# Design review: a minibinder against mercuric reductase

The surface this binder covers, on mercuric reductase from Actinomycetes, is formed mainly by two helices. An exposed isoleucine and a glycine lie at one end, three arginines cross the middle, and a leucine sits to one side. No binding has been measured here: every structure and outcome comes from computational prediction.

Target sequence, possibly a single domain of the enzyme: MAKSKPRALRLQVQGMSCIGCEQRIGTALRRLDGVVEASADHLTGEVRVRFDPTGTDRGALVERIVLAGYTVEADNATDTNIDTDNDSVPVERGDR

Starting binder, 82 residues: SRRRTARLIEEHRRAAIRLARRHGLDAEEDARERFADARRFIERNASRLSEAEVRMILSWHVRDVYIDALLRARRRRARRAQ

Predicted complex (target, then binder):
Amino acid sequence: MAKSKPRALRLQVQGMSCIGCEQRIGTALRRLDGVVEASADHLTGEVRVRFDPTGTDRGALVERIVLAGYTVEADNATDTNIDTDNDSVPVERGDR
Amino acid sequence: SRRRTARLIEEHRRAAIRLARRHGLDAEEDARERFADARRFIERNASRLSEAEVRMILSWHVRDVYIDALLRARRRRARRAQ
């Protein structure tokens, strides 16, 4: 019984450098509950996901990509709104 | 060679299981599934991947197995807390 239809999401992701990154991201997303299809294109930075919204959501999808070490651009950054609060701690990373 | 590549894949699969186990996580099924996918990808793309690239891809999969196992354990803990 289908309770909801899969939804489609396009994400702009930075840090993909090769076809190995495409496979890595695709595999990671498809292993999340609720993901029906996932693909990535390292030339454009686009990640496309089809998912069941009762099983996962945009936040979980983005979290998994970030955990792999990639950066996801905000949904048009404009973010639905111009209210941007910037009291965040300065970014200081010793990442490699 | 195909035999050398198969050995690299198996070594990394085992390394992923060991890494997770050091942190109290059981990743055997996660590793089996992910490295089966990785094998198919590497074999399909063998003519376009150098050995250095194969090693790099496999190292990413080791870390990804750990991440997946961690997230799975976190979800199981949340369910038990209900």

The binder meets this surface with its second and third helices. Its Phe41 and Trp60 cover the region around target Gly20, while its Asp30, Glu33, Asp64 and Asp68 face the cluster of target Arg24, Arg31 and Arg64. Each step makes one or two replacements in the best design so far.

## Helix 1 and the contact face of helix 2

Step 1 is Arg13→Glu, and for this variant the predicted binding affinity improves greatly. Position 13, in helix 1, has no stable contact with the target in either form. Elsewhere, binder Arg48 settles against target Ile19, and binder Asp68 loses its salt bridge to target Arg31. A less positive binder may suit this arginine-rich surface, though no direct contact accounts for the gain. Glu13 is carried forward.

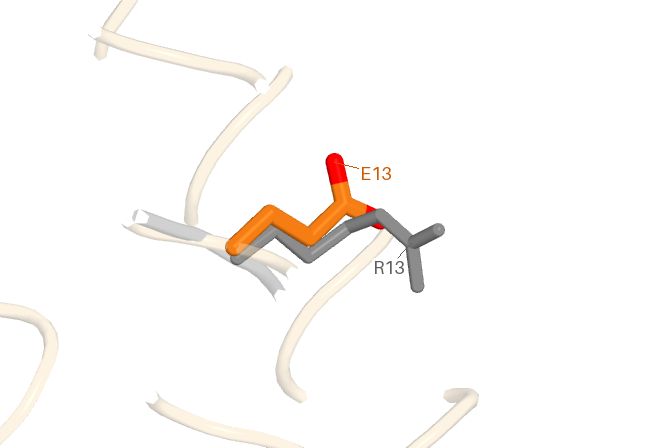
Arg13→Glu, with no target residue near enough to draw; close-ups show the old side chain in gray, the new in orange and target residues in blue. The close-ups each come from a single predicted structure, whose polar contacts are dashed; the discussion ignores those that don't recur across predictions.

In step 2, predicted binding of the target deteriorates sharply after Asp37→Ser. Both side chains only graze target Gln23 from helix 2, but binder Glu33 loses its salt bridge to target Arg31, and binder His61 its hydrogen bond to target Gln23. The damage appears to be indirect, and Asp37 stays.

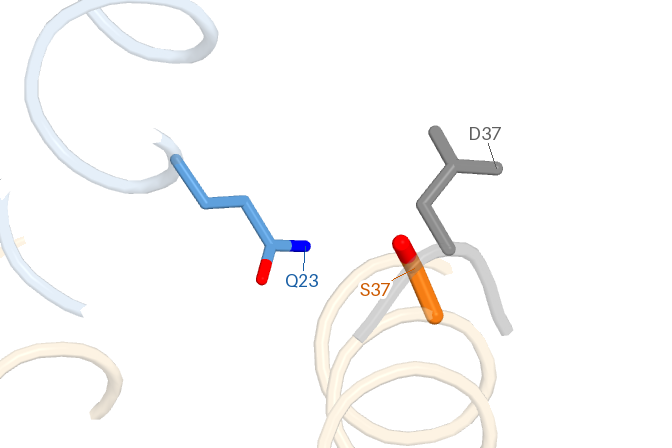
Asp37→Ser beside target Gln23.

With Glu33→Pro + Phe41→Tyr, in step 3, the binder is expected to grip the target far worse. Proline gives up the salt bridge to target Arg31 and may distort helix 2. Tyrosine only brushes target Ile19 and Gly20, where phenylalanine rests against both and against Gln23. Binder Asn45, Ile57 and His61 also lose contacts there, although Asp68 regains target Arg31. Either replacement could contribute, and neither is kept.

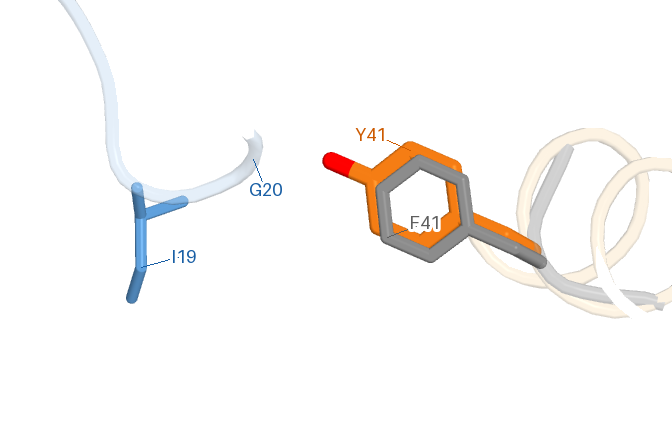
Phe41→Tyr near target Ile19 and Gly20, with the old binder laid onto the new pose.

## Around the target's arginines

In step 4, Arg34→Gln + Arg63→Gln is predicted to make a tighter binder than the best design so far. Binder Arg34 sits close to target Arg31 and Arg64, and binder Arg63, in helix 3, close to target Arg24. The new Gln34 lies against target Thr27 and Arg31. Gln63 gives up hydrogen bonds to the backbone of target Leu67 and Ala68 and bonds to Arg24 instead. Relief of charge repulsion is a plausible cause, though the credit cannot be divided. Both replacements are kept.

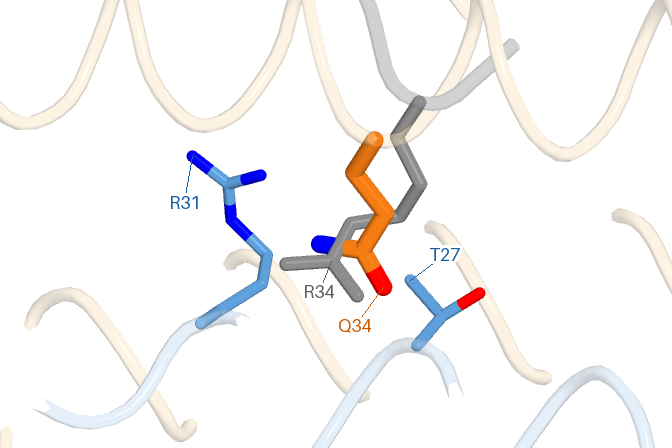
Arg34→Gln with target Thr27 and Arg31.

In step 5, the Ile9→Val variant's computed affinity for the target is maintained. Neither side chain engages the target from helix 1, so trimming a carbon there seems to matter little. The design retains Ile9.

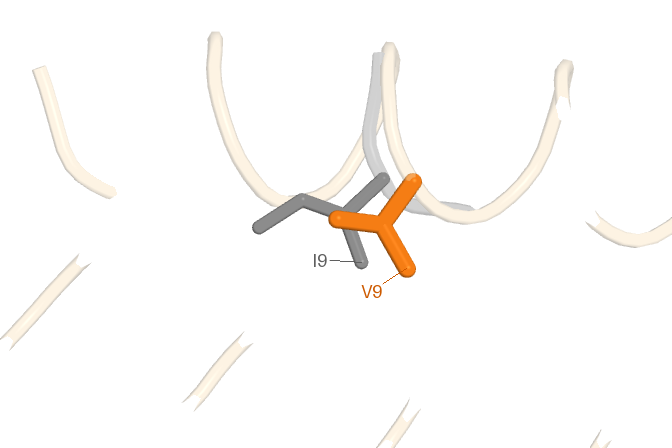
Ile9→Val, with no target residue close enough to show.

For the Glu33→Asp + Asp64→Gly variant of step 6, predicted affinity declines steeply. No reliable bound arrangement emerges, so only the old contacts can be read. Binder Glu33 pairs with target Arg31, and binder Asp64 bridges target Arg24 and Arg64. Shortening one acid and removing the other probably undermines this network, and glycine may also loosen helix 3. The pair is dropped.

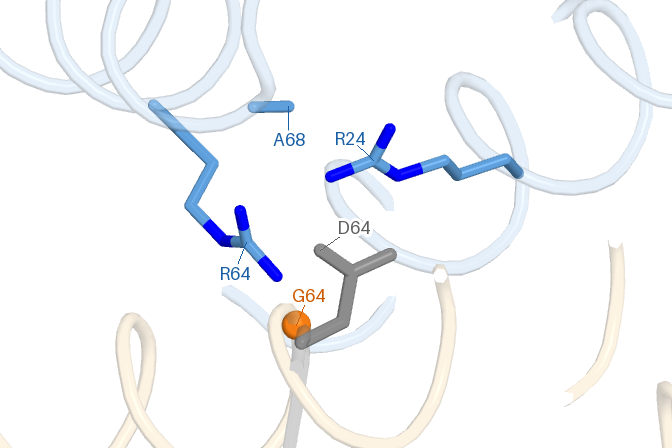
Asp64→Gly with target Arg24, Arg64 and Ala68.

Modelled binding deteriorates after Gln63→Met, in step 7. Methionine cannot reproduce glutamine's hydrogen bond to target Arg24 and finds no lasting contact of its own, while binder Arg72 comes near the like-charged target Arg31. This suggests that Gln63 offers a useful polar group as well as a lack of charge, and it remains.

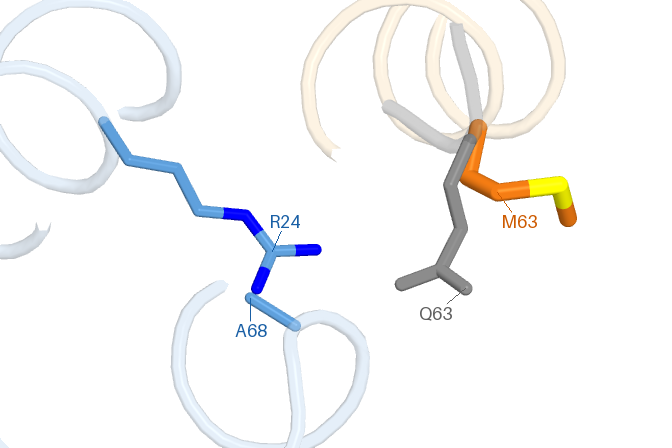
Gln63→Met with target Arg24 and Ala68.

With Gln34→Tyr + Ala36→Glu, in step 8, the binder is predicted to grip the target about the same. Tyrosine still lies against target Thr27 and Arg31 and adds a hydrogen bond to target Arg64, while position 36 stays out of contact. Binder His61 now touches target Arg24, but binder Arg72 approaches target Arg31. These effects may cancel, and neither replacement is adopted.

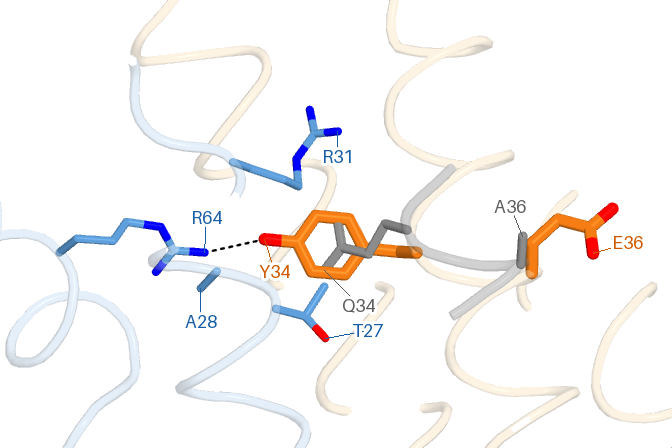
Gln34→Tyr + Ala36→Glu with target Thr27, Ala28, Arg31 and Arg64.

## Along the target helix from Ile19 to Arg31

In step 9, Trp60→Phe + Asp68→Glu, both in helix 3, is expected to make a much looser binder. The smaller ring still reaches target Cys21 and Arg24 but leaves Cys18 and Gly20, and binder Asn45 parts from target Ile19. Glu68 forms salt bridges with both target Arg31 and Arg64, where aspartate here reaches only Arg64. Lost ring coverage looks the likelier cause, but neither change is tested alone. Both are discarded.

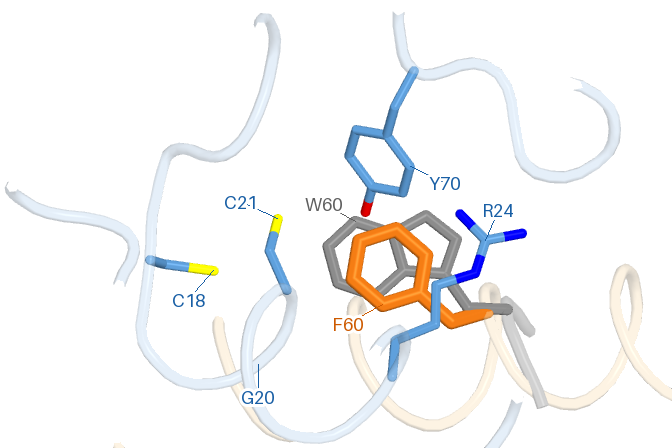
Trp60→Phe with target Cys18, Gly20, Cys21, Arg24 and Tyr70.

The Phe41→Tyr variant's predicted affinity decreases in step 10. The ring keeps its contact with target Gln23 but loses Ile19 and Gly20, and binder Asn45 again leaves target Ile19. The only chemical difference is a hydroxyl, which probably fits poorly against this close, nonpolar patch. Phe41 stays.

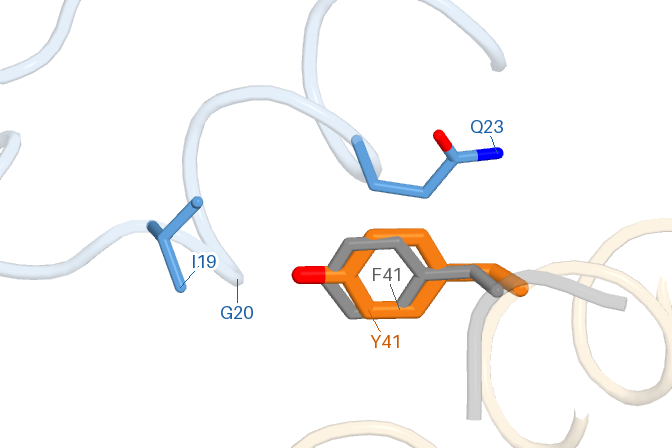
Phe41→Tyr with target Ile19, Gly20 and Gln23.

For the Gln34→Trp + Ala46→Pro variant of step 11, computed affinity improves. Tryptophan spreads over target Arg24 and Ala28 as well as Thr27 and Arg31, and binder His61 gains contact with target Arg24. A broad, uncharged indole is well suited to lying against arginine side chains. Position 46 is out of contact before and after, but proline could stiffen its loop and share in the gain. Both are carried forward.

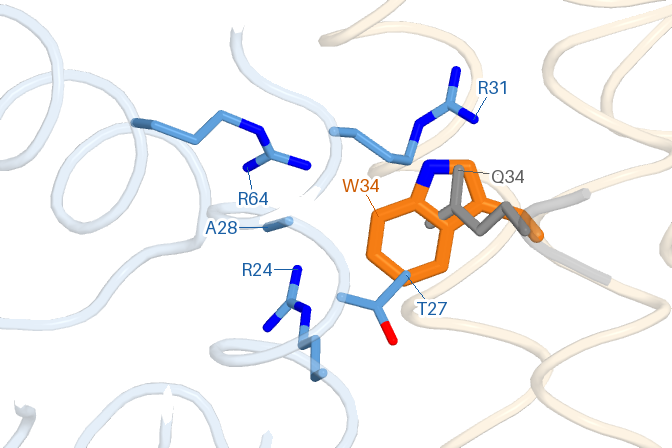
Gln34→Trp with target Arg24, Thr27, Ala28, Arg31 and Arg64.

## The acidic residues of helix 3

Predicted binding remains comparable after Glu53→Asp, in step 12. The shorter side chain keeps the charge, and neither form holds a contact with the target. The design keeps Glu53.

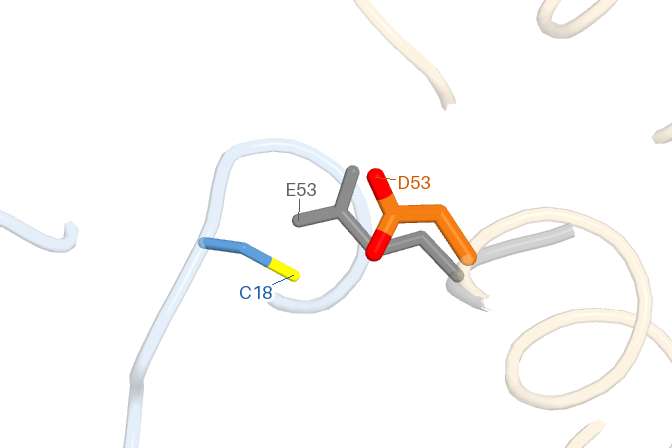
Glu53→Asp near target Cys18.

With Asp68→His, in step 13, the modelled binder grips the target far worse. In the best design so far, Asp68 forms salt bridges with target Arg31 and Arg64, whereas histidine merely leans on Arg31. The surroundings rearrange: binder Asp37 takes over from Asp30 in pairing with target Arg31 and leaves target Gln23, and binder Trp34 loses target Arg24. New backbone hydrogen bonds apparently do not make up for the missing charge, so Asp68 stays.

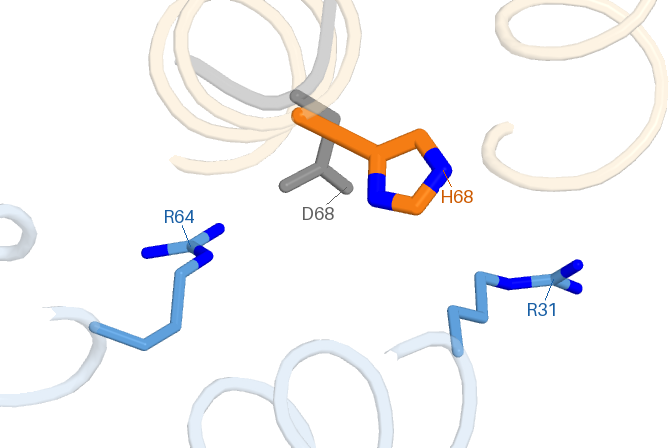
Asp68→His with target Arg31 and Arg64.

In step 14, Asp64→Tyr + Asp68→Arg is predicted to give a far looser binder, and the variant cannot be placed on the target with confidence. The two aspartates together engage target Arg24, Arg31 and Arg64. A bulky ring and a positive charge presumably exchange that attraction for crowding and repulsion. Neither is kept.

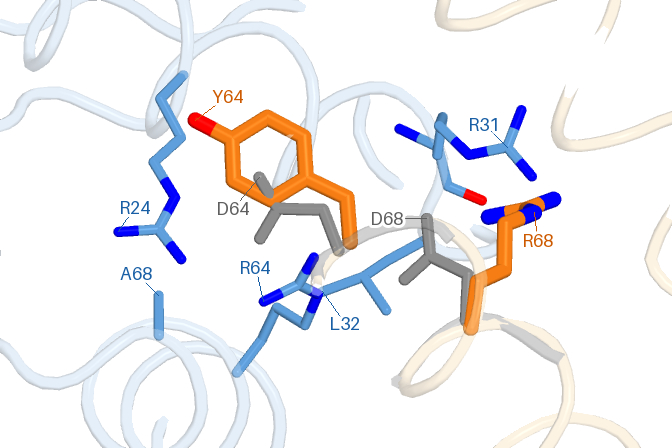
Asp64→Tyr + Asp68→Arg laid onto the earlier design's pose, with target Arg24, Arg31, Leu32, Arg64 and Ala68.

In step 15, the Glu53→Ala variant's expected affinity is maintained. Alanine, like glutamate, makes no persistent target contact, so even the charge seems dispensable at this position. The replacement is not taken up.

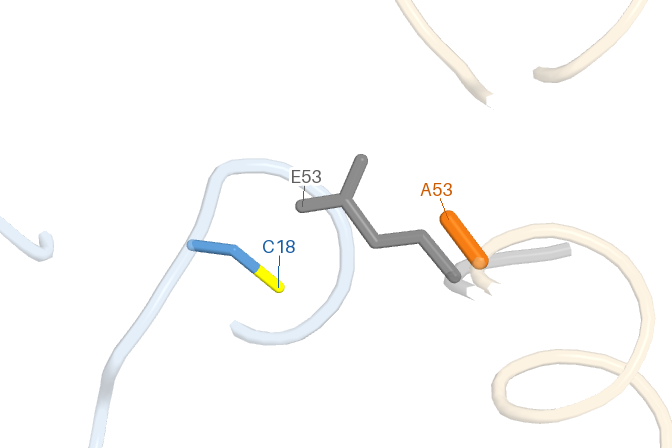
Glu53→Ala near target Cys18.

## The middle of the interface

For the Trp34→Glu variant of step 16, predicted affinity declines sharply. Glutamate makes a salt bridge with target Arg31 but gives up the ring's broad coverage. Binder Asp30 loses its own bridge to that arginine, and binder Asp37 loses the hydrogen bonds it now makes to target Gln23 and Thr27. Covering the surface seems worth more here than another acid, and Trp34 remains.

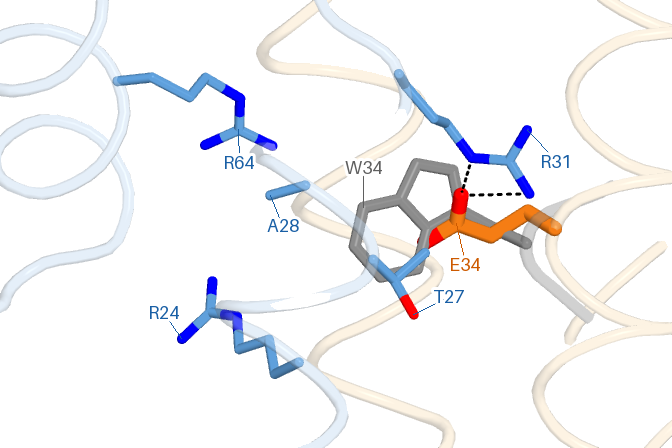
Trp34→Glu with target Arg24, Thr27, Ala28, Arg31 and Arg64.

In step 17, computed binding deteriorates after Arg3→Glu + His61→Arg. Position 3, in helix 1, is out of contact either way. Binder His61 hydrogen-bonds to target Gln23 and rests on target Arg24, while arginine loses both interactions and puts a like charge beside Arg24. Binder Leu49 and Ile57 also leave target Ile19 and Gly20, respectively. The contacts point to position 61 without isolating it, and the pair is dropped.

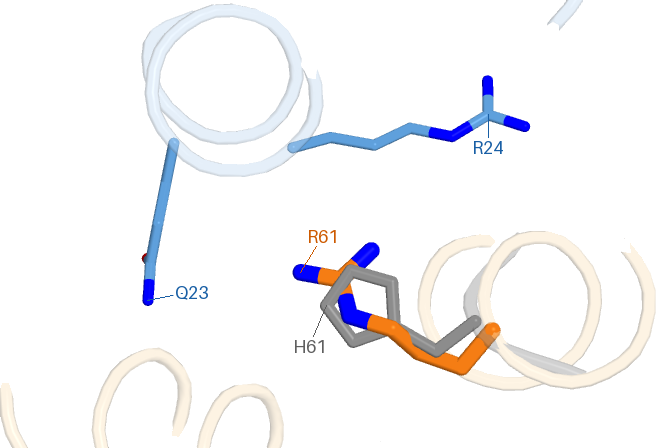
His61→Arg with target Gln23 and Arg24.

With Trp34→Tyr + Asp37→Tyr, in step 18, the binder is expected to grip the target much worse. Tyr34 hydrogen-bonds to target Arg64 but no longer covers target Arg24 or Ala28. Tyr37 touches target Gln23 and Thr27, keeping a hydrogen bond only to Gln23, and binder Phe41 comes off target Gly20. Less coverage at 34 and more bulk at 37 may both contribute. Neither is adopted.

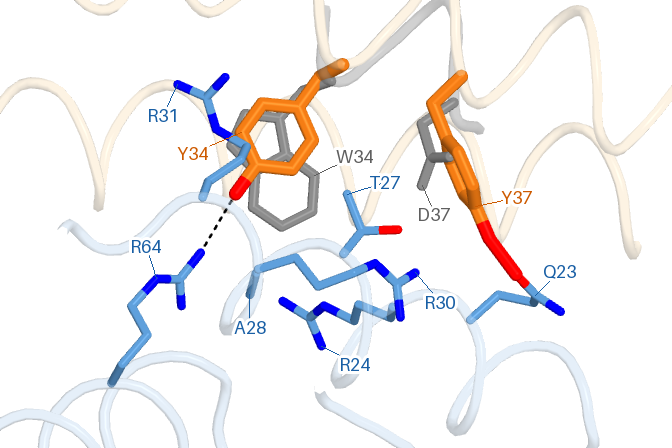
Trp34→Tyr + Asp37→Tyr among target residues including Gln23, Arg24, Thr27, Ala28, Arg31 and Arg64.

In step 19, predicted binding remains comparable after Asp37→Ser + Glu53→Asp. Serine preserves the hydrogen bonds to target Gln23 and Thr27, and position 53 stays out of contact. The same serine is very costly in step 2, where it makes neither bond, so its effect appears to depend on the surrounding design. The pair is not carried forward.

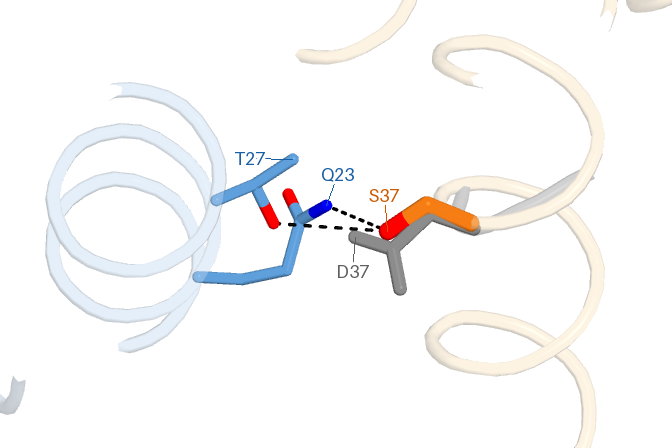
Asp37→Ser with target Gln23 and Thr27.

## The interface as a whole

The best design overall comes from step 11 and carries Arg13→Glu + Arg34→Trp + Ala46→Pro + Arg63→Gln relative to the start. It is predicted to bind far better than the starting binder, and its interface is modelled with confidence.

Final sequence: SRRRTARLIEEHERAAIRLARRHGLDAEEDAREWFADARRFIERNPSRLSEAEVRMILSWHVQDVYIDALLRARRRRARRAQ

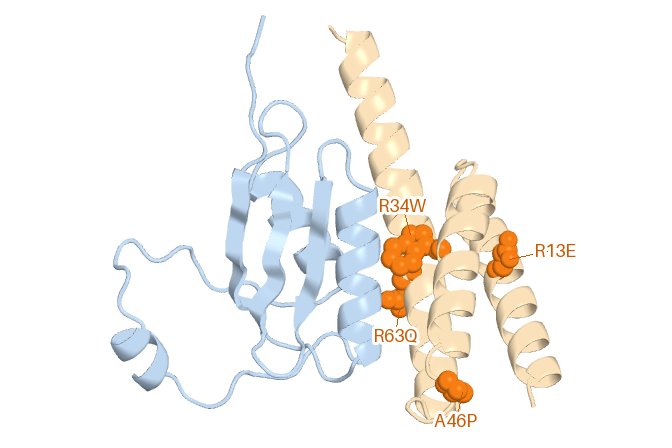
The final complex, with the target in pale blue, the binder in pale orange and side chains that differ from the start as orange spheres.

The predictions favor a binder that meets target Arg24, Arg31 and Arg64 with both acids and uncharged cover. Binder Asp64 and Asp68 supply the central salt bridges, supported by Asp30 and Glu33, and every variant that removes the charge at 64 or 68 fares far worse. Beside them, the favored side chains are a broad tryptophan at 34 and a neutral, hydrogen-bonding glutamine at 63.

Toward target Ile19 and Gly20, the predictions favor close aromatic packing from binder Phe41 and Trp60. Binder His61 and Asp37 serve the polar patch at target Gln23 and Thr27, with serine at 37 tolerated only in the later design. Binder Ile67 and Leu71 cover target Leu67, though no step tests them. Away from the contacts, glutamate is favored over arginine at binder position 13, while positions 9 and 53 tolerate the replacements tried.

The changes to avoid are tyrosine at 41, glutamate at 34, methionine at 63 and histidine at 68. With less certainty, because the evidence comes from paired replacements, the predictions also argue against proline at 33, a bulky ring at 37, a smaller ring at 60 and positive charges facing the target's arginines.